# Side-chain changes in a minibinder against a Parcubacteria SET domain protein

The binder covers a patch of short strands and adjoining loops on a SET domain-containing protein from the Parcubacteria group. Two stretches far apart in sequence form most of this surface, which mixes prolines and hydrophobic side chains with charged residues, chiefly lysines. All structures here are models, and every stated effect on binding comes from calculation rather than experiment.

Target sequence, possibly one domain of the full protein: MNQKKDILKKLENTYCRLKPSPLHGIGVFAIRDIPKGTNVFSDDDSETIWTDKSEIKGIDPEIQKLYDDFGIIKNNKYGCPKNFNSMTIGWYLNESKKNPNMRCNKNYDLYSIRDIKKGEELTVDYSTFSD

Starting design, a helical minibinder of 81 residues: MTKKEIADEFVRELERLAAAGDAYGVEKTGFEAAKAMHSDDATDDEAEMHTLFGMVSFYGWDNDFGLRADALRELREVLAR

Predicted starting complex, target first:
């Protein structure tokens, strides 16, 4: 009972949602104002799985596309979710090199780097965490 | 047409649609305006307008018309620079 109450309270504090993006495909959009320095996905406990490209060579082309679209590239490896059908919203952040409003730290936490208004798309500079 | 002239036309159409209560029109037109402002070599003003048009599109279904009006006013301010 207390677990359910805690979950419902966390849902009330949701920062963002998915919507079609004028930048690219599907993006992440603020559903309320987000102060600078907010760890927007702090309750996301999903694992990143790391694999060499050689371990996935010759797989189904549709699965390869998922690695290409969503995978983090670091030290000649792909970082991927443990399940492409249960990816959290943070995996859908679109890139902005010129004017990002999010940053990824060393622990892969995603923080707002300025105040973000309701309705803004959340974007990150991919070069700060991926090759 | 310049990106600034294109943006000015979009703002005029968005104001008309908003005044008519056409939330679907605002959403669709705001989305297309945001796309029109996006480019690899966008100026600072164009990047700002991209964001603002996207917000107008987001607010198109929102009963909080004050936020939509604020975003349109900010677009006018960028265009006046």
């Amino acid at each position: 009972m207390n677990q359910k109450k805690d979950i419902l309270k966390k849902l009330e504090n949701t920062y963002c949602r998915l919507k079609p993006s004028p930048l690219h495909g599907i993006g992440v959009f603020a559903i309320r104002d987000i102060p600078k320095g907010t760890n927007v996905f702090s309750d996301d406990d999903s694992e990143t799985i790391w694999t060499d490209k050689s371990e996935i060579k010759g797989i189904d082309p549709e699965i390869q596309k998922l690695y290409d679209d969503f995978g983090i590239i670091k030290n000649n490896k792909y970082g991927c979710p443990k399940n492409f059908n249960s990816m959290t919203i943070g995996w859908y952040l679109n890139e902005s090199k010129k004017n990002p409003n999010m940053r990824c730290n060393k622990n892969y936490d995603l923080y707002s780097i300025r105040d973000i208004k309701k309705g803004e798309e959340l974007t990150v500079d991919y070069s700060t965490f991926s090759d | 047409m310049t990106k600034k002239e294109i943006a000015d036309e979009f703002v005029r159409e968005l104001e008309r649609l908003a005044a008519a209560g056409d939330a679907y029109g605002v959403e669709k037109t705001g989305f297309e305006a945001a796309k029109a402002m996006h480019s690899d070599d966008a100026t600072d003003d164009e990047a700002e307008m991209h964001t603002l048009f996207g917000m107008v599109s987001f607010y198109g279904w929102d009963n909080d018309f004050g936020l939509r009006a604020d975003a349109l006013r900010e677009l006018r301010e960028v265009l006046a620079r």

Each variant is built on and compared with the best design so far, called the incumbent. All changes are in the binder, and target residues are identified as such.

## 1. F31M

F31M, in helix 2, is predicted to be neutral, and the starting design remains the incumbent. F31 lies against target P20, S21 and P22. Methionine keeps both proline contacts but loses the serine, while binder E27 gains a salt bridge to target K19. A long, flexible hydrophobic side chain apparently can stand in for the ring.

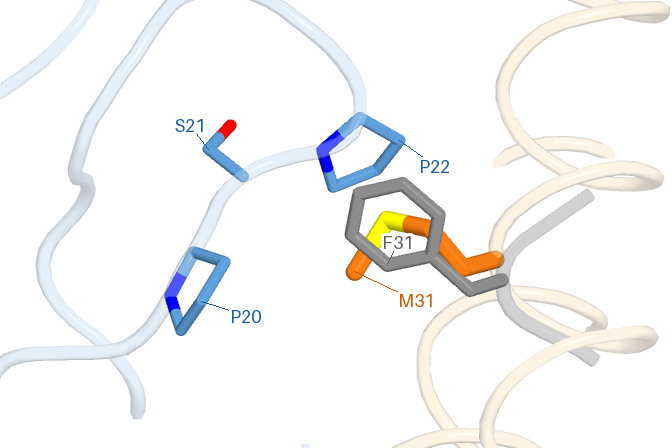
F31M beside target P20, S21 and P22, with the old side chain gray, the new one orange and target residues blue, as in the other close-ups. Each close-up shows one of several predicted models, with close polar atoms joined by dashes; a bond that most other predictions lack is treated as absent in the text.

## 2. L67I

L67I, in helix 4, is expected to hurt severely and is discarded. L67 only grazes target K118, yet the isoleucine variant cannot be placed on the target with confidence. So slight a contact does not explain the result. Branching next to the backbone may disturb the binder's own helix packing.

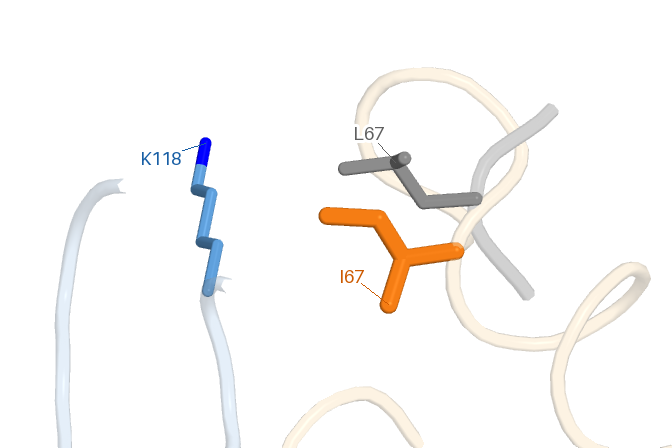
L67I with target K118.

## 3. W61F

W61F is predicted to be beneficial and enters the incumbent. At this stage, neither aromatic residue at this helix 3 position touches the target consistently, so the contacts leave the gain unexplained. The smaller ring may simply be easier to accommodate.

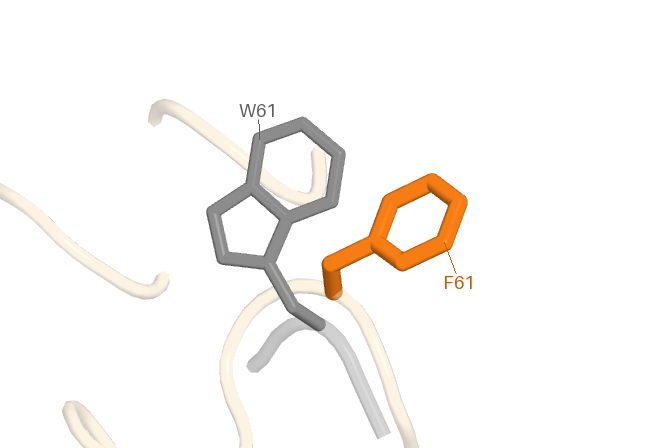
W61F, with no target residue near enough to draw.

## 4. D62E

The neighboring change in helix 3, D62E, is expected to help and is carried forward. Neither acid has a steady target contact in this comparison. Glutamate keeps the charge and generally suits a helix better than aspartate, which could contribute indirectly.

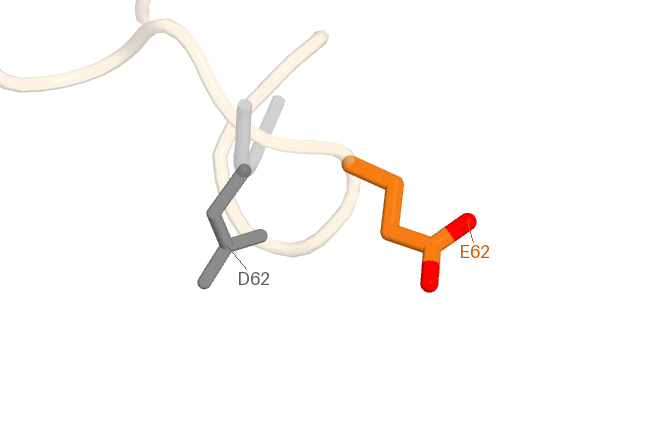
D62E, with no target residue within drawing range.

## 5. E27K/K35R

The helix 2 pair E27K/K35R is predicted to be strongly deleterious, so the incumbent stands. Beforehand, E27 brushes target K19 and K35 rests on target P22. Afterward, the model finds no reliable binding arrangement. Replacing an acid with lysine next to a target lysine could cause repulsion, but that effect cannot be separated from the bulkier arginine at position 35.

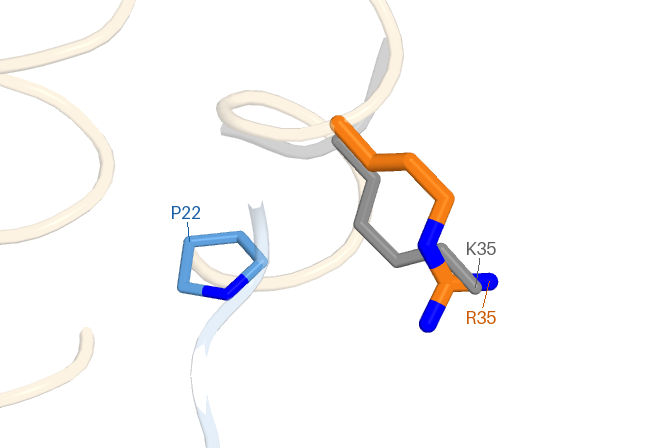
K35R with target P22.

## 6. V26I/K35E/A47I

Together, V26I/K35E/A47I are expected to help, and all three are retained. Position 26 in helix 2 has no steady target contact with either residue, and E35 lies on target P22 as the lysine did. In helix 3, A47 only skims target N99, whereas I47 packs against target K98. Added nonpolar contact with the lysine's hydrocarbon stem is a plausible benefit, although this variant does not isolate it.

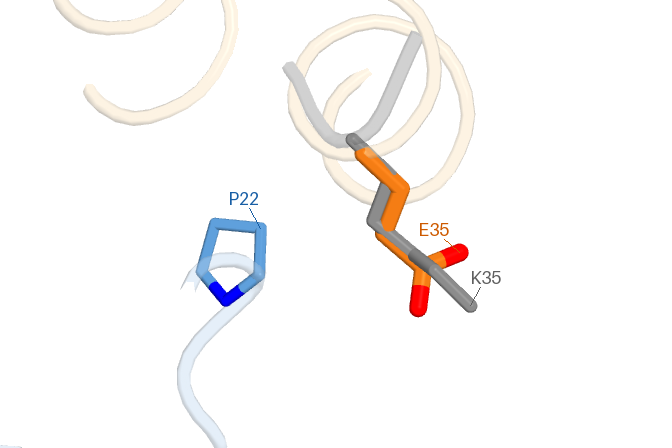
K35E with target P22.

## 7. G66E/R68I

In helix 4, G66E/R68I is predicted to be beneficial, and the variant becomes the incumbent. Neither position contacts the target steadily before or after, but binder F61 now packs against target K19. Replacing a helical glycine or altering local packing might settle the binder into a better fit. The contribution of each change is unresolved.

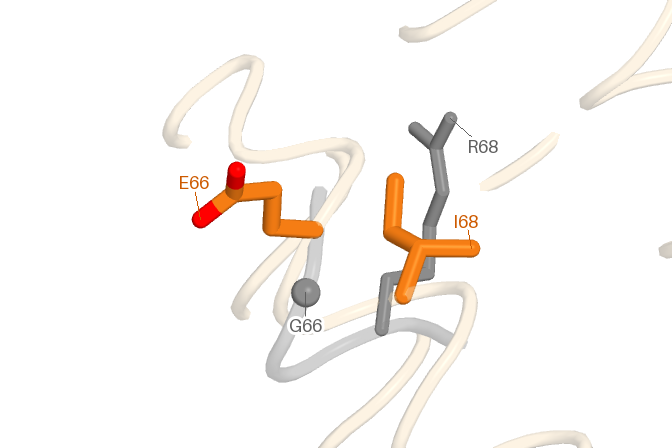
G66E/R68I, with no target residue close enough to show.

## 8. F31A/F58Y/E74D

F31A/F58Y/E74D is expected to hurt badly and is not kept. Alanine reduces the contact of F31 with target P20, S21 and P22 to a glancing touch on P22. F58, in helix 3, spans target R17, K19, F29, I31, K118 and G119, and tyrosine loses I31 and K118 from that set. In helix 4, the shorter D74 lacks the salt bridge that E74 makes with target K117.

Binder E35 and H50 also lose target P22, and binder M55 loses target G119. The interface seems to loosen broadly, and no single change can be blamed.

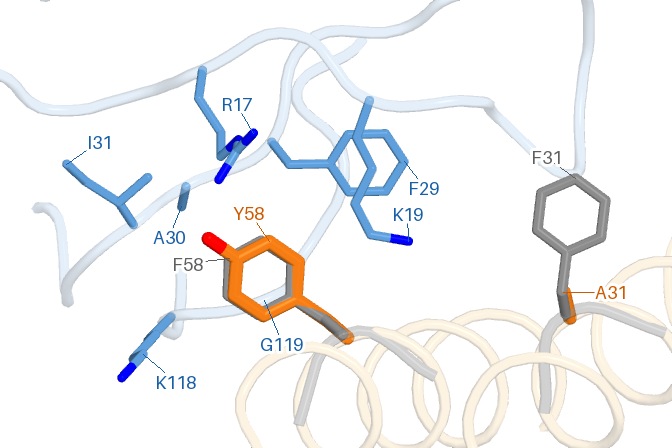
F58Y and F31A with target R17, K19, F29, A30, I31, K118 and G119.

## 9. H38W

A neutral outcome is predicted for H38W, which is not adopted. Histidine and tryptophan both lie against target L23 from the loop after helix 2. The larger ring finds no additional partner, suggesting that extra bulk has little to offer here.

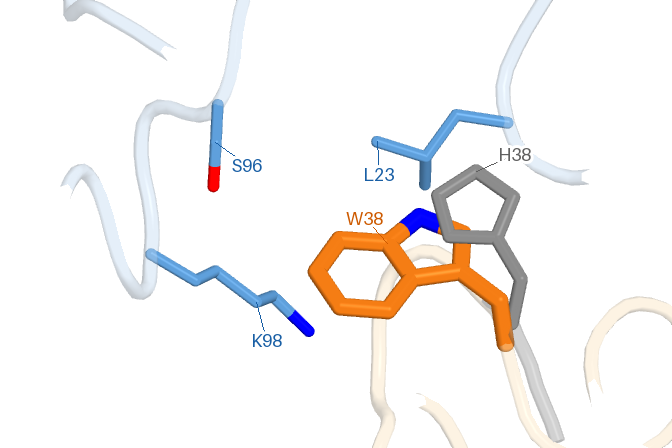
H38W with target L23, S96 and K98.

## 10. F58N

F58N is predicted to be highly deleterious, and the incumbent keeps its phenylalanine. Asparagine forms hydrogen bonds to target K19 and the backbone of target G119, and still packs against target K19 and F29. However, it gives up the ring's packing on target R17, I31, K118 and G119. The incumbent's salt bridge from E27 to target K19 also disappears. The new hydrogen bonds apparently cannot replace a broad nonpolar surface that joins both stretches of the site.

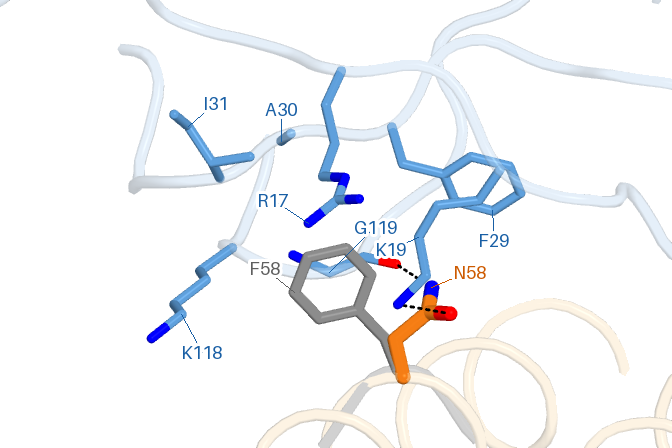
F58N with target R17, K19, F29, A30, I31, K118 and G119.

## 11. H38N/F61Y/E66G

H38N/F61Y/E66G is expected to make little difference and is set aside. N38 trades packing on target L23 for a hydrogen bond to the backbone of target P22. F61 contacts target R17 and K19 in the incumbent, whereas Y61 packs only on R17 and hydrogen-bonds to it. Binder E27 loses its salt bridge to target K19, and position 66 remains without a steady contact. Restoring glycine here hints that E66 is dispensable, though gains and losses may cancel.

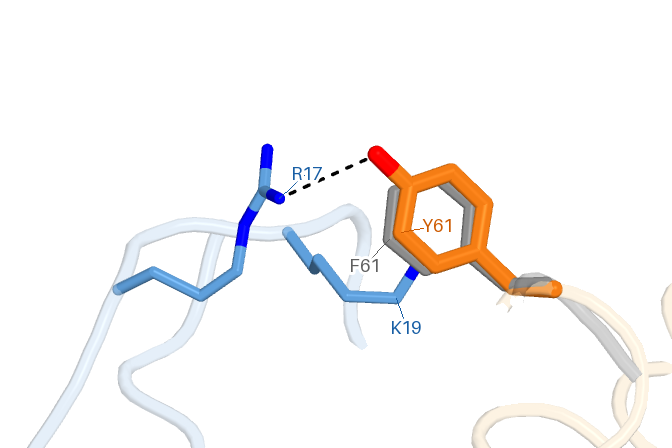
F61Y with target R17 and K19.

## 12. F31Q

A large deleterious effect is predicted for F31Q, and it is rejected. Firm packing on target P20, S21 and P22 gives way to marginal contact with those residues and target K19. Glutamine is similar in length to the tolerated methionine, so its polar amide is the likely mismatch with the proline rings.

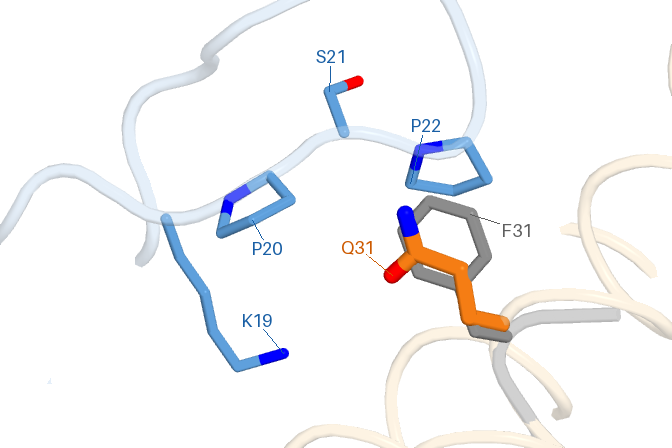
F31Q with target K19, P20, S21 and P22.

## 13. F61Y/E62D

With F61Y/E62D, the predicted effect is neutral and the incumbent is unchanged. Y61 again hydrogen-bonds to target R17 and packs against it, while target K19 loses both the ring contact and its salt bridge with binder E27. E62 pairs with target K118 in the incumbent, and D62 preserves that salt bridge. Either acid can therefore reach the lysine in this background, so reach is unlikely to explain the earlier gain from D62E.

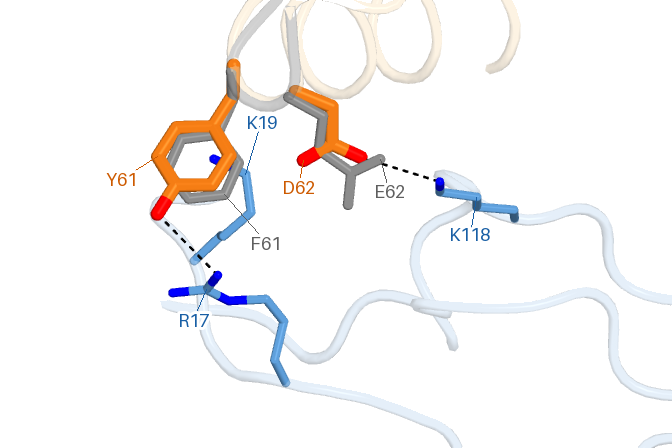
F61Y/E62D with target R17, K19 and K118.

## 14. E35K

The reversion E35K is expected neither to help nor to hurt, and E35 stays. Both residues rest on target P22, probably through their methylene groups, with little regard to charge. This suggests that the gain in variant 6 owes more to V26I, A47I or both.

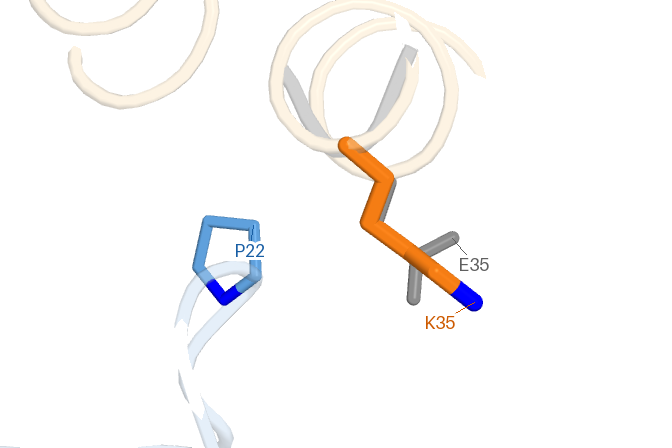
E35K with target P22.

## 15. F31V/E35W

F31V/E35W is predicted to be markedly deleterious and is dropped. Both positions retain only faint contact with target P22, and position 31 loses target P20 and S21. Valine is hydrophobic but probably too short, consistent with the lost packing of A31. Tryptophan may also fit poorly, and the two effects are not separated.

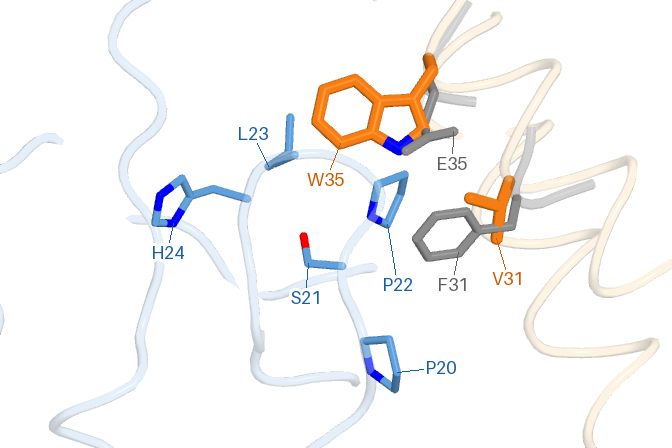
F31V/E35W with target P20, S21, P22, L23 and H24.

## 16. D41S

D41S, in the loop before helix 3, is predicted to be neutral and is not carried forward. Aspartate and serine each make only a slight contact with target K98. The negative charge seems to contribute little, despite the nearby lysine.

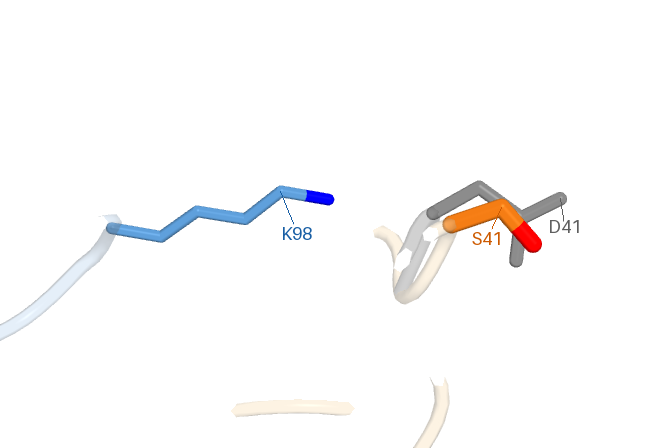
D41S with target K98.

## The resulting design

The best design overall is variant 7, which carries V26I/K35E/A47I/W61F/D62E/G66E/R68I relative to the start. Its interface is modelled with confidence, and it is predicted to bind far better than the starting design.

Final sequence: MTKKEIADEFVRELERLAAAGDAYGIEKTGFEAAEAMHSDDATDDEIEMHTLFGMVSFYGFENDFELIADALRELREVLAR

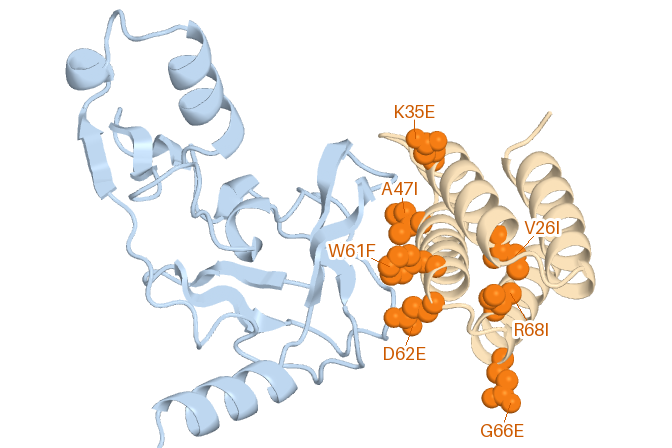
The whole final complex, with the target pale blue, the binder pale orange and side chains that differ from the start as orange spheres.

## What the target asks of a binder

The predictions favor two hydrophobic anchors. Binder position 31 needs a large nonpolar side chain, phenylalanine or methionine, across target P20 and P22. Position 58 favors phenylalanine, spanning target F29, I31 and the surrounding basic residues. Binder A34, H50, T51, M55 and Y59 extend the packing, with hydrogen bonds from Y59 to the backbone of target K118 and from the A42 backbone to target K98, but these positions are not varied.

Around the anchors, the best model pairs binder E27, E62 and E74 with target K19, K118 and K117, respectively, although the first pairing is lost in two neutral variants. Binder I47 packs on target K98 and N99. Position 61 favors phenylalanine over tryptophan, with tyrosine tolerated in combinations. Position 35 accepts either lysine or glutamate, and positions 38 and 41 also appear permissive.

The clearest changes to avoid are polar amides at either anchor and isoleucine at 67. Short side chains at 31, tyrosine at 58, lysine at 27, aspartate at 74 and arginine or tryptophan at 35 are suspect, but appear only in unfavorable combinations. Several predicted gains arise without direct target contact, so the residues that support the binder's helices also deserve attention.